The target is a YhbY family RNA-binding protein from Candidatus Kinetoplastibacterium.

Target sequence: MYNTESKNQKHDKLKINSHKLKPIVTISYKGFTLPVHKEIDVALNAHELIKIKINIKEKTEKNEIVDKICNDLNCTLIKSIGRVIVIYRENI

Starting nanobody, numbered sequentially along the chain: QVQLVESGGGLVQAGGSLRLSCAASGFTISNNQMAWYRQAPGKEREWVAAIGFITGRTKYADSVKGRFTISRDNAKNTVYLQMNSLKPEDTAVYYCYVYFLGRYWGQGTQVTVSA

The two are predicted to dock like this:
Amino acid sequence: MYNTESKNQKHDKLKINSHKLKPIVTISYKGFTLPVHKEIDVALNAHELIKIKINIKEKTEKNEIVDKICNDLNCTLIKSIGRVIVIYRENI
Amino acid sequence: QVQLVESGGGLVQAGGSLRLSCAASGFTISNNQMAWYRQAPGKEREWVAAIGFITGRTKYADSVKGRFTISRDNAKNTVYLQMNSLKPEDTAVYYCYVYFLGRYWGQGTQVTVSA
């Protein structure tokens, strides 16, 4: 029985579903600290699809943080607009 | 369907070089962080290198810094691991890895470094 949507179709659906999310983690000027890393991990475990506000104005620094989040926490970047990103990690 | 296929492994003398390739399909590497791991006999799988997709920033395990270089060719949807100054302790099966709406591993390519 073949009942599996493509990963690209799932990615698109997650992007659409993220529109109404509110940020549940905020990254301050202190950056991607160990406490922030743990907070995001817990949020991904609880919600799978989360929105994060990154209060860092410099674009290069923000991009480095996003790369680090996705690398360290094994999650997929779904959307990035301004100072807000949406990330996803399926629990099972 | 996400697939990762490694190639380029083999037998090489200490001090030699090898270039590993990871051909990806079912997703684009340009939008996803890619990594290499390795597993030596009797040991746990360990992270080796990663390359980001937004900045292209590379990271390496301390044991391979200065000797290994991760790179990517987005047009070929392929990630590379250039391994120089190889040592017997680099002997392992090398795995390509991506997290893209799930964890995906290649089947691995054997690297054997003889004294």

Every structure and every verdict on binding here comes from computation, not from experiment.

## Position 54

What does Ile54Leu do in the binder's CDR2? Predicted affinity rises, and this variant becomes the reference, the design to beat. Both side chains rest against target Asn63, Val66 and Asp67, with a backbone hydrogen bond to Asp67. The partners are unchanged, so leucine may simply fit this helix better.

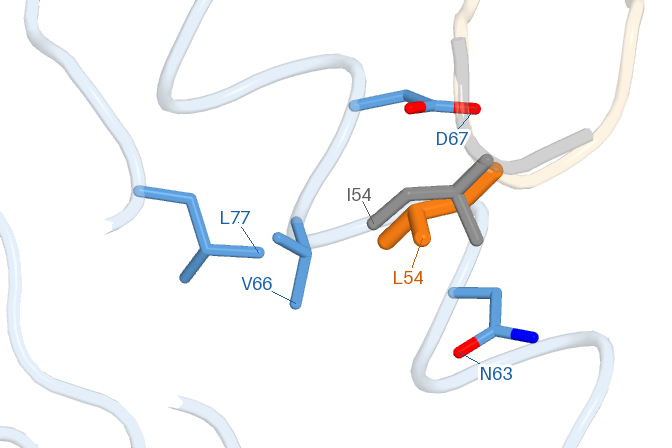
Ile54Leu near Asn63, Val66 and Asp67, with the old side chain gray, the new one orange and target residues blue. The close-ups each come from a single predicted structure, whose polar contacts are dashed; only those that persist from model to model count as bonds in the text.

## Position 55

And next door, with Thr55Leu? The variant is a poorer predicted binder. Leucine keeps threonine's contacts with target Asn63 and Glu64, holds the backbone bond to Asp67 and reaches Thr60. But it has no hydroxyl to hydrogen-bond with Asp67, which probably costs more than the added contact returns.

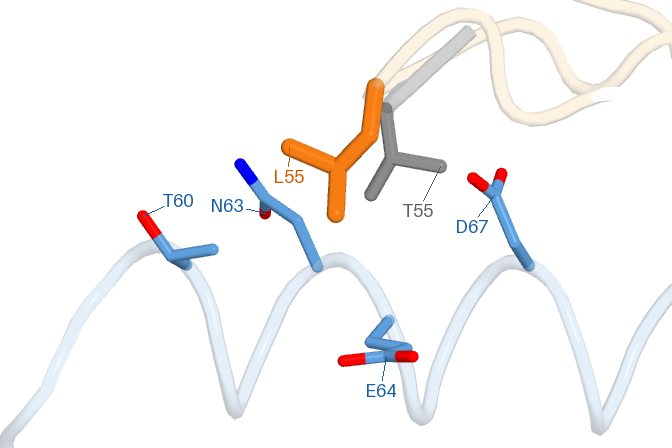
Thr55Leu beside target Thr60, Asn63, Glu64 and Asp67.

## Position 26

How does Gly26Asn fare in CDR1? Predicted affinity falls. Glycine's backbone hydrogen-bonds to target Asn8, whereas asparagine only grazes it. The loop may need glycine's flexibility to make that bond.

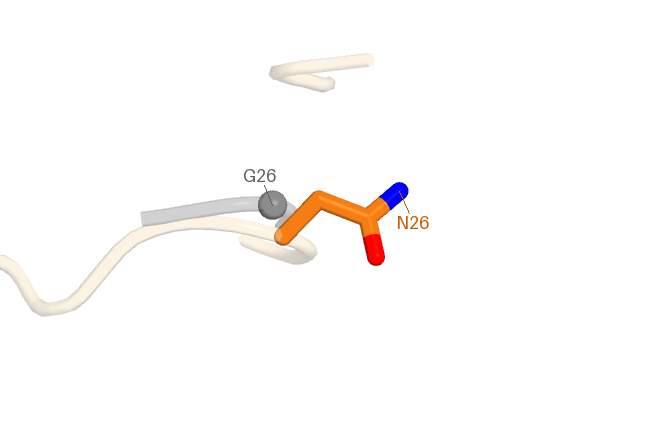
Gly26Asn, with no target residue near enough to draw.

## Positions 55 and 103

What comes of Thr55His+Arg103His? Predicted affinity falls sharply, and no reliable bound structure emerges. Thr55 gives up its hydroxyl bond to target Asp67, while Arg103 in CDR3 only brushes target Asn74 to begin with. That makes position 55 the likelier cause, though the pair cannot be separated.

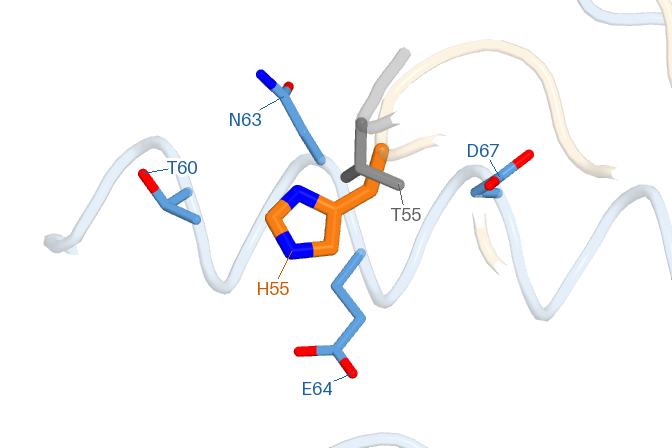
Thr55His among target Thr60, Asn63, Glu64 and Asp67.

## Positions 53 and 99

Suppose we make Phe53Ser+Tyr99Leu? The result is a far poorer predicted binder, with an uncertain placement. In the reference, Phe53 covers target Cys70 and Leu77, and Tyr99 lies against Asn74 and Cys75 while hydrogen-bonding to the Glu90 backbone. Losing either aromatic ring could be responsible.

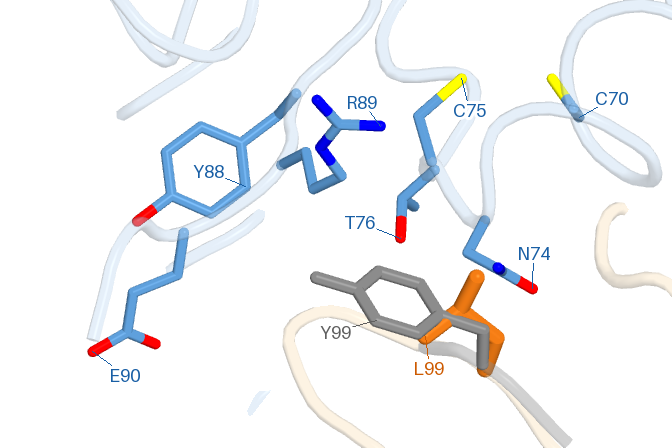
Tyr99Leu with nearby target residues, including Asn74, Cys75 and Glu90.

## Positions 52 and 55

What about Gly52Asp+Thr55Ile? Predicted affinity drops steeply, leaving no trustworthy model of the complex. Gly52 sits at the edge of target Asp67, so aspartate could bring like charges together. Isoleucine keeps threonine's branching but lacks its hydroxyl for that same Asp67. Either could hurt.

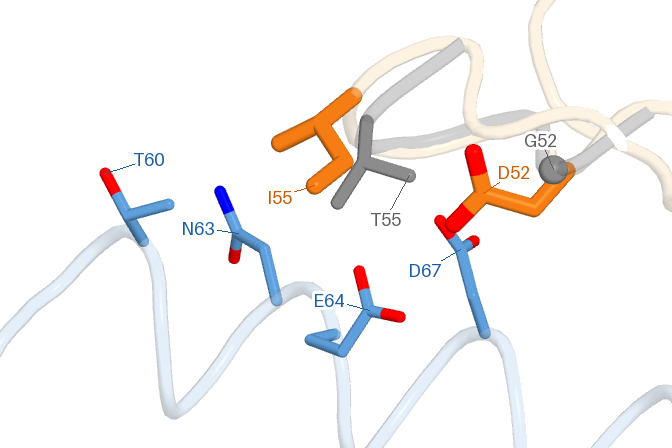
Gly52Asp+Thr55Ile laid onto the reference pose, near target Thr60, Asn63, Glu64 and Asp67.

## Positions 33 and 57

Where does Gln33Asn+Arg57Phe take us? To a far better predicted binder, which becomes the reference. In CDR1, the shorter Asn33 keeps glutamine's contact with target Asn71 and adds a hydrogen bond to the Asp67 backbone. In CDR2, Arg57's salt bridge to target Glu64 gives way to a ring lying against Asp67 and Asn71.

Exposed salt bridges often contribute little, because water competes for both charges, so a close fit to the helix may be worth more. The credit belongs to the pair.

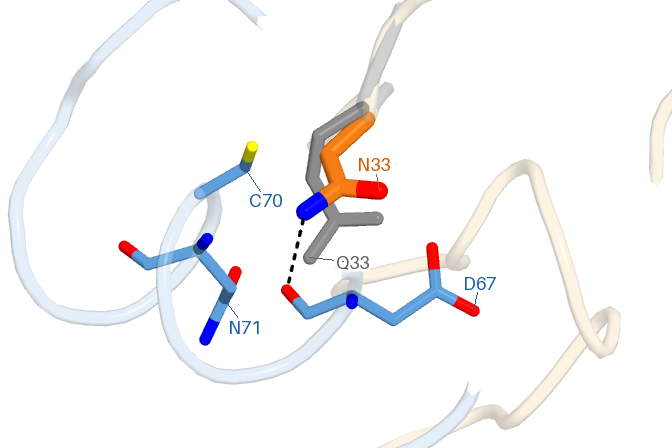
Gln33Asn facing target Asp67, Cys70 and Asn71.

## Positions 99 and 101

How does CDR3 respond to Tyr99Trp+Leu101Arg? Predicted affinity falls a long way, and the binder cannot be placed with confidence. Tryptophan is bulkier than Tyr99 and lacks its hydroxyl, the likely link to the target's Glu90 backbone. Arginine brings positive charge where Leu101 nestles among target Lys7, Lys10, His11, Thr76 and Tyr88. Both are plausible causes.

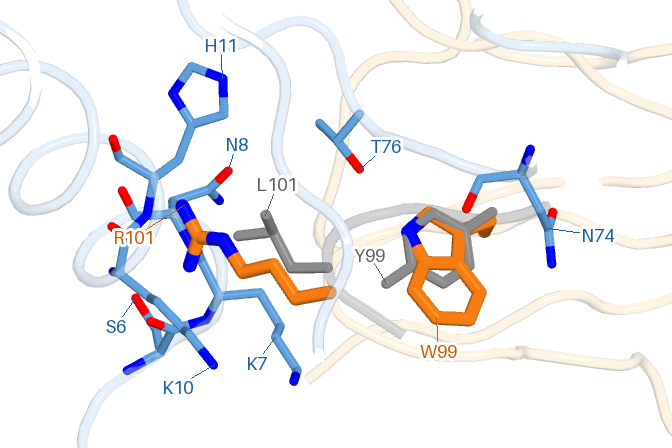
Tyr99Trp+Leu101Arg laid onto the reference pose, near target Lys7, Lys10, His11, Asn74 and Thr76.

## Positions 56 and 100

What happens with Gly56Ser+Phe100Tyr? Predicted affinity rises, and both substitutions enter the reference. Tyr100 keeps phenylalanine's contacts with target Lys7, His11 and Thr76 and adds a hydrogen bond to Asn8. Gly56 only skims target Asp67, and serine makes no lasting contact.

Elsewhere, binder Asn33 now meets target Cys70, and binder Lys59 forms a salt bridge with target Asp72. The tyrosine hydroxyl is an attractive explanation, but serine could help by shaping CDR2.

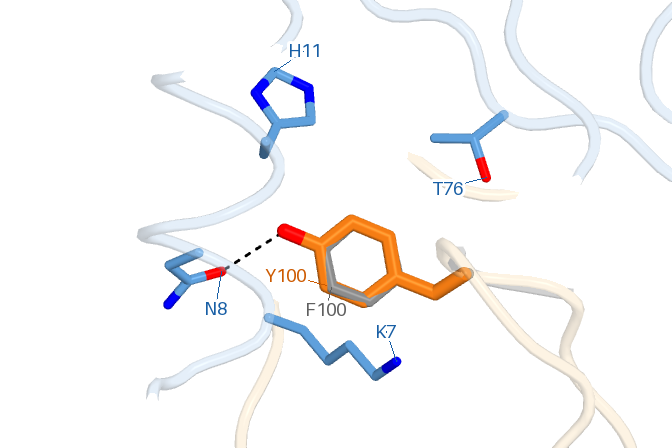
Phe100Tyr beside target Lys7, Asn8, His11 and Thr76.

## Position 101

What does Leu101Arg do alone? It gives a far poorer predicted binder with no dependable bound structure. Leu101 fits between the target's first helix and its strand residues Thr76 and Tyr88, making backbone hydrogen bonds to Lys7 and Thr76. Arginine is probably too long, and too positive beside Lys7 and Lys10. It could account for the earlier paired result, so Tyr99Trp remains unjudged.

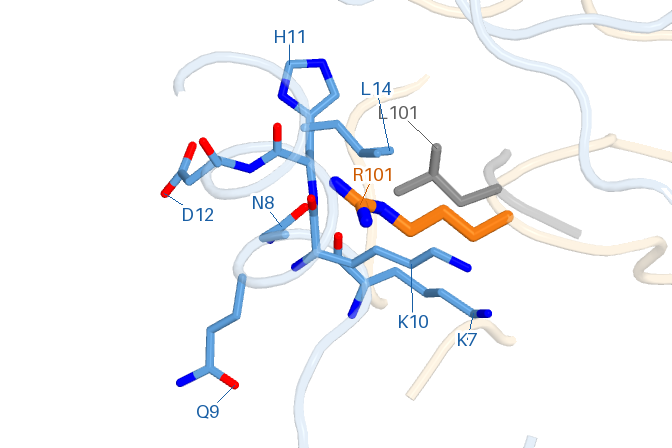
Leu101Arg laid onto the reference pose, near target Lys7, Lys10, His11 and Leu14.

## Position 100

And if the substitution is Tyr100Leu? Predicted affinity falls. Leucine only just reaches target Lys7 and Thr76, losing both the His11 contact and the Asn8 hydrogen bond. Binder Phe53 also leaves target Cys70. A ring seems necessary to span this site.

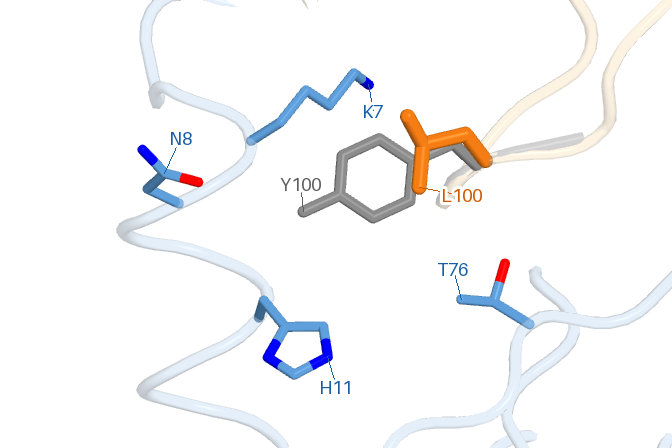
Tyr100Leu near target Lys7, Asn8, His11 and Thr76.

## Positions 57 and 100

What follows from Phe57Arg+Tyr100Phe, which restores two starting residues? The variant is a much poorer predicted binder. Arg57 regains its salt bridge to target Glu64 but abandons the ring's contacts with Asp67, Lys68 and Asn71. Phe100 stays in place without the bond to target Asn8.

Binder Lys59 now sits near the like charge of target Lys68, Asn33 loses target Cys70, and Tyr99 loses target Arg89 and Glu90. This supports keeping Phe57 and Tyr100, without apportioning their value.

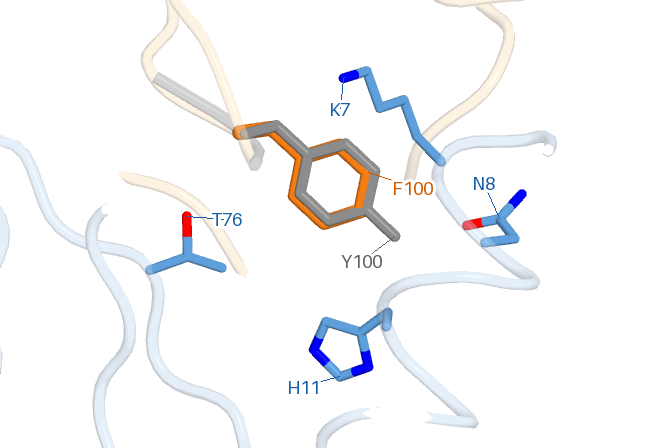
Tyr100Phe near target Lys7, Asn8, His11 and Thr76.

## Positions 52 and 99

How about Gly52Asn+Tyr99Val? Predicted affinity plunges, and the modelled placement is unreliable. Asparagine adds bulk where glycine skirts target Asp67. Valine is probably too short to replace Tyr99 across target Asn74, Cys75 and Arg89, and its side chain cannot hydrogen-bond to Glu90. Their separate effects are unknown.

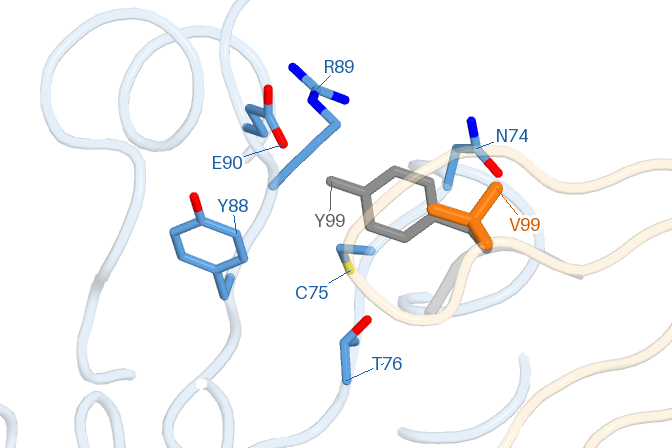
Tyr99Val laid onto the reference pose, near target Asn74, Cys75, Arg89 and Glu90.

## Positions 54 and 59

What does Leu54Asn+Lys59Thr bring to CDR2? A far poorer predicted binder results. Asn54 gains a hydrogen bond to target Asp67 but loses leucine's nonpolar contact with Val66, and Thr59 cannot replace the salt bridge to target Asp72. Binder Asn33 also slips from target Cys70 and Asn71, and Thr55 from target Glu64. The new hydrogen bond evidently does not offset these losses.

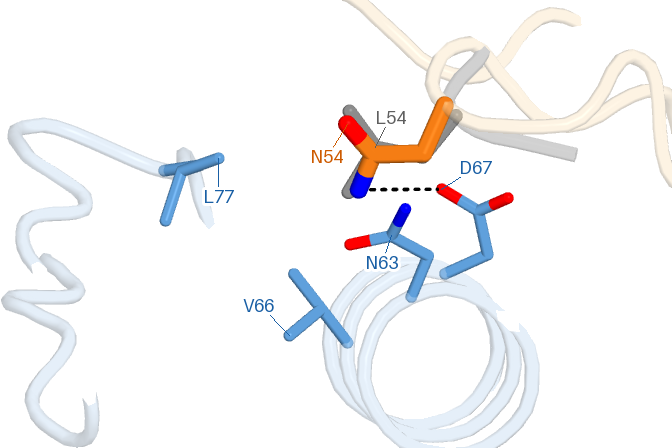
Leu54Asn beside target Asn63, Val66, Asp67 and Leu77.

## Positions 57 and 101

What should we expect of Phe57His+Leu101Gln? Predicted affinity falls heavily, with no credible bound arrangement. Histidine offers a smaller, more polar ring to target Asp67, Lys68 and Asn71, and glutamine puts an amide in leucine's niche by target Tyr88. Glutamine is neutral, so position 101 may need nonpolar character as well as no positive charge, but His57 clouds that inference.

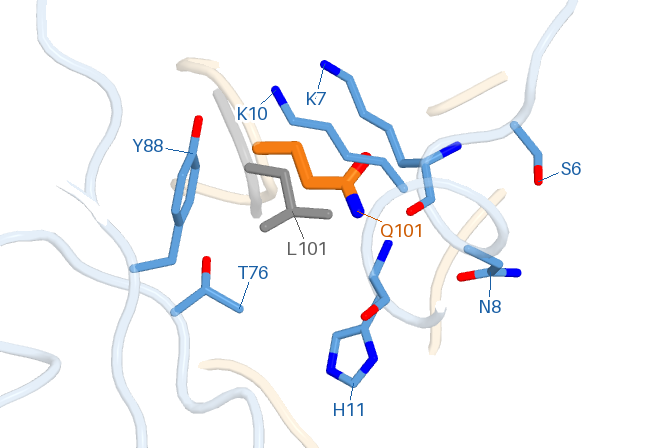
Leu101Gln laid onto the reference pose, near target Lys7, Lys10, His11, Thr76 and Tyr88.

## Positions 57 and 99

What is the effect of Phe57Asp+Tyr99Met? This is a much poorer predicted binder. Asp57 loses the ring's contacts and lies near target Glu64, where repulsion is likely. Met99 keeps target Asn74 and Cys75 and gains a backbone hydrogen bond to Thr76, but loses Arg89 and Glu90.

Binder Asn33 and Phe53 both leave target Cys70, and Phe53 loses its backbone bond to Asp67. Either substitution could drive this loosening.

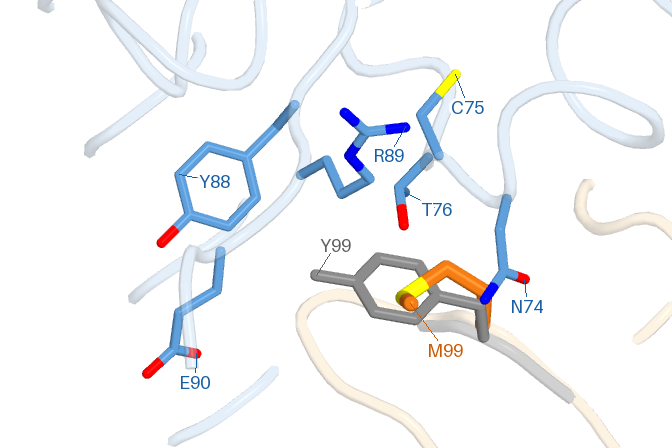
Tyr99Met among target Asn74, Cys75, Thr76, Arg89 and Glu90.

## What the predictions favor

The best design carries Gln33Asn+Ile54Leu+Gly56Ser+Arg57Phe+Phe100Tyr. It is a far better predicted binder than the starting nanobody, and its interface is modelled with confidence.

Its sequence: QVQLVESGGGLVQAGGSLRLSCAASGFTISNNNMAWYRQAPGKEREWVAAIGFLTSFTKYADSVKGRFTISRDNAKNTVYLQMNSLKPEDTAVYYCYVYYLGRYWGQGTQVTVSA

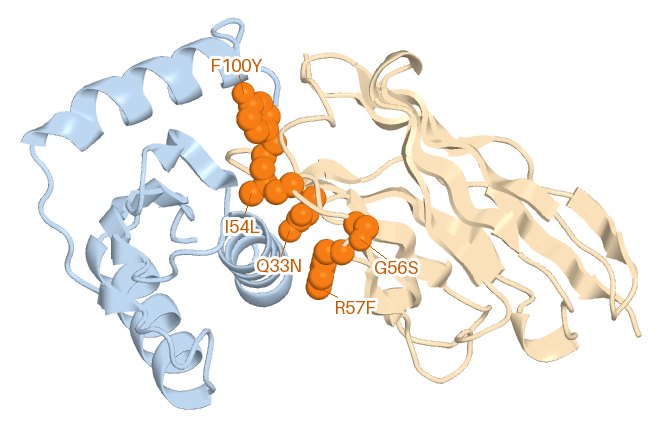
The final complex, with the target pale blue, the binder pale orange and side chains that differ from the start as orange spheres.

Along the target helix around Asp67, the predictions favor nonpolar side chains interspersed with well-placed polar ones. On the binder, that means leucine at 54 against Val66, a threonine hydroxyl at 55 for Asp67, and Asn33 together with Phe57 near Asn71. Phe53 over Cys70 and Leu77, and Lys59 opposite Asp72, look worth keeping, though neither is tested alone.

In CDR3, they favor Tyr99 reaching the target's Glu90 backbone, an aromatic ring at 100, preferably tyrosine for the bond to Asn8, and leucine at 101 among Lys7, Lys10, His11 and Tyr88.

They argue against arginine at binder position 101 and against giving up Gly26, the hydroxyl at 55 or the ring at 100. On paired evidence only, they also discourage replacing Gly52 or Tyr99, or putting polar or charged side chains at 54 and 57.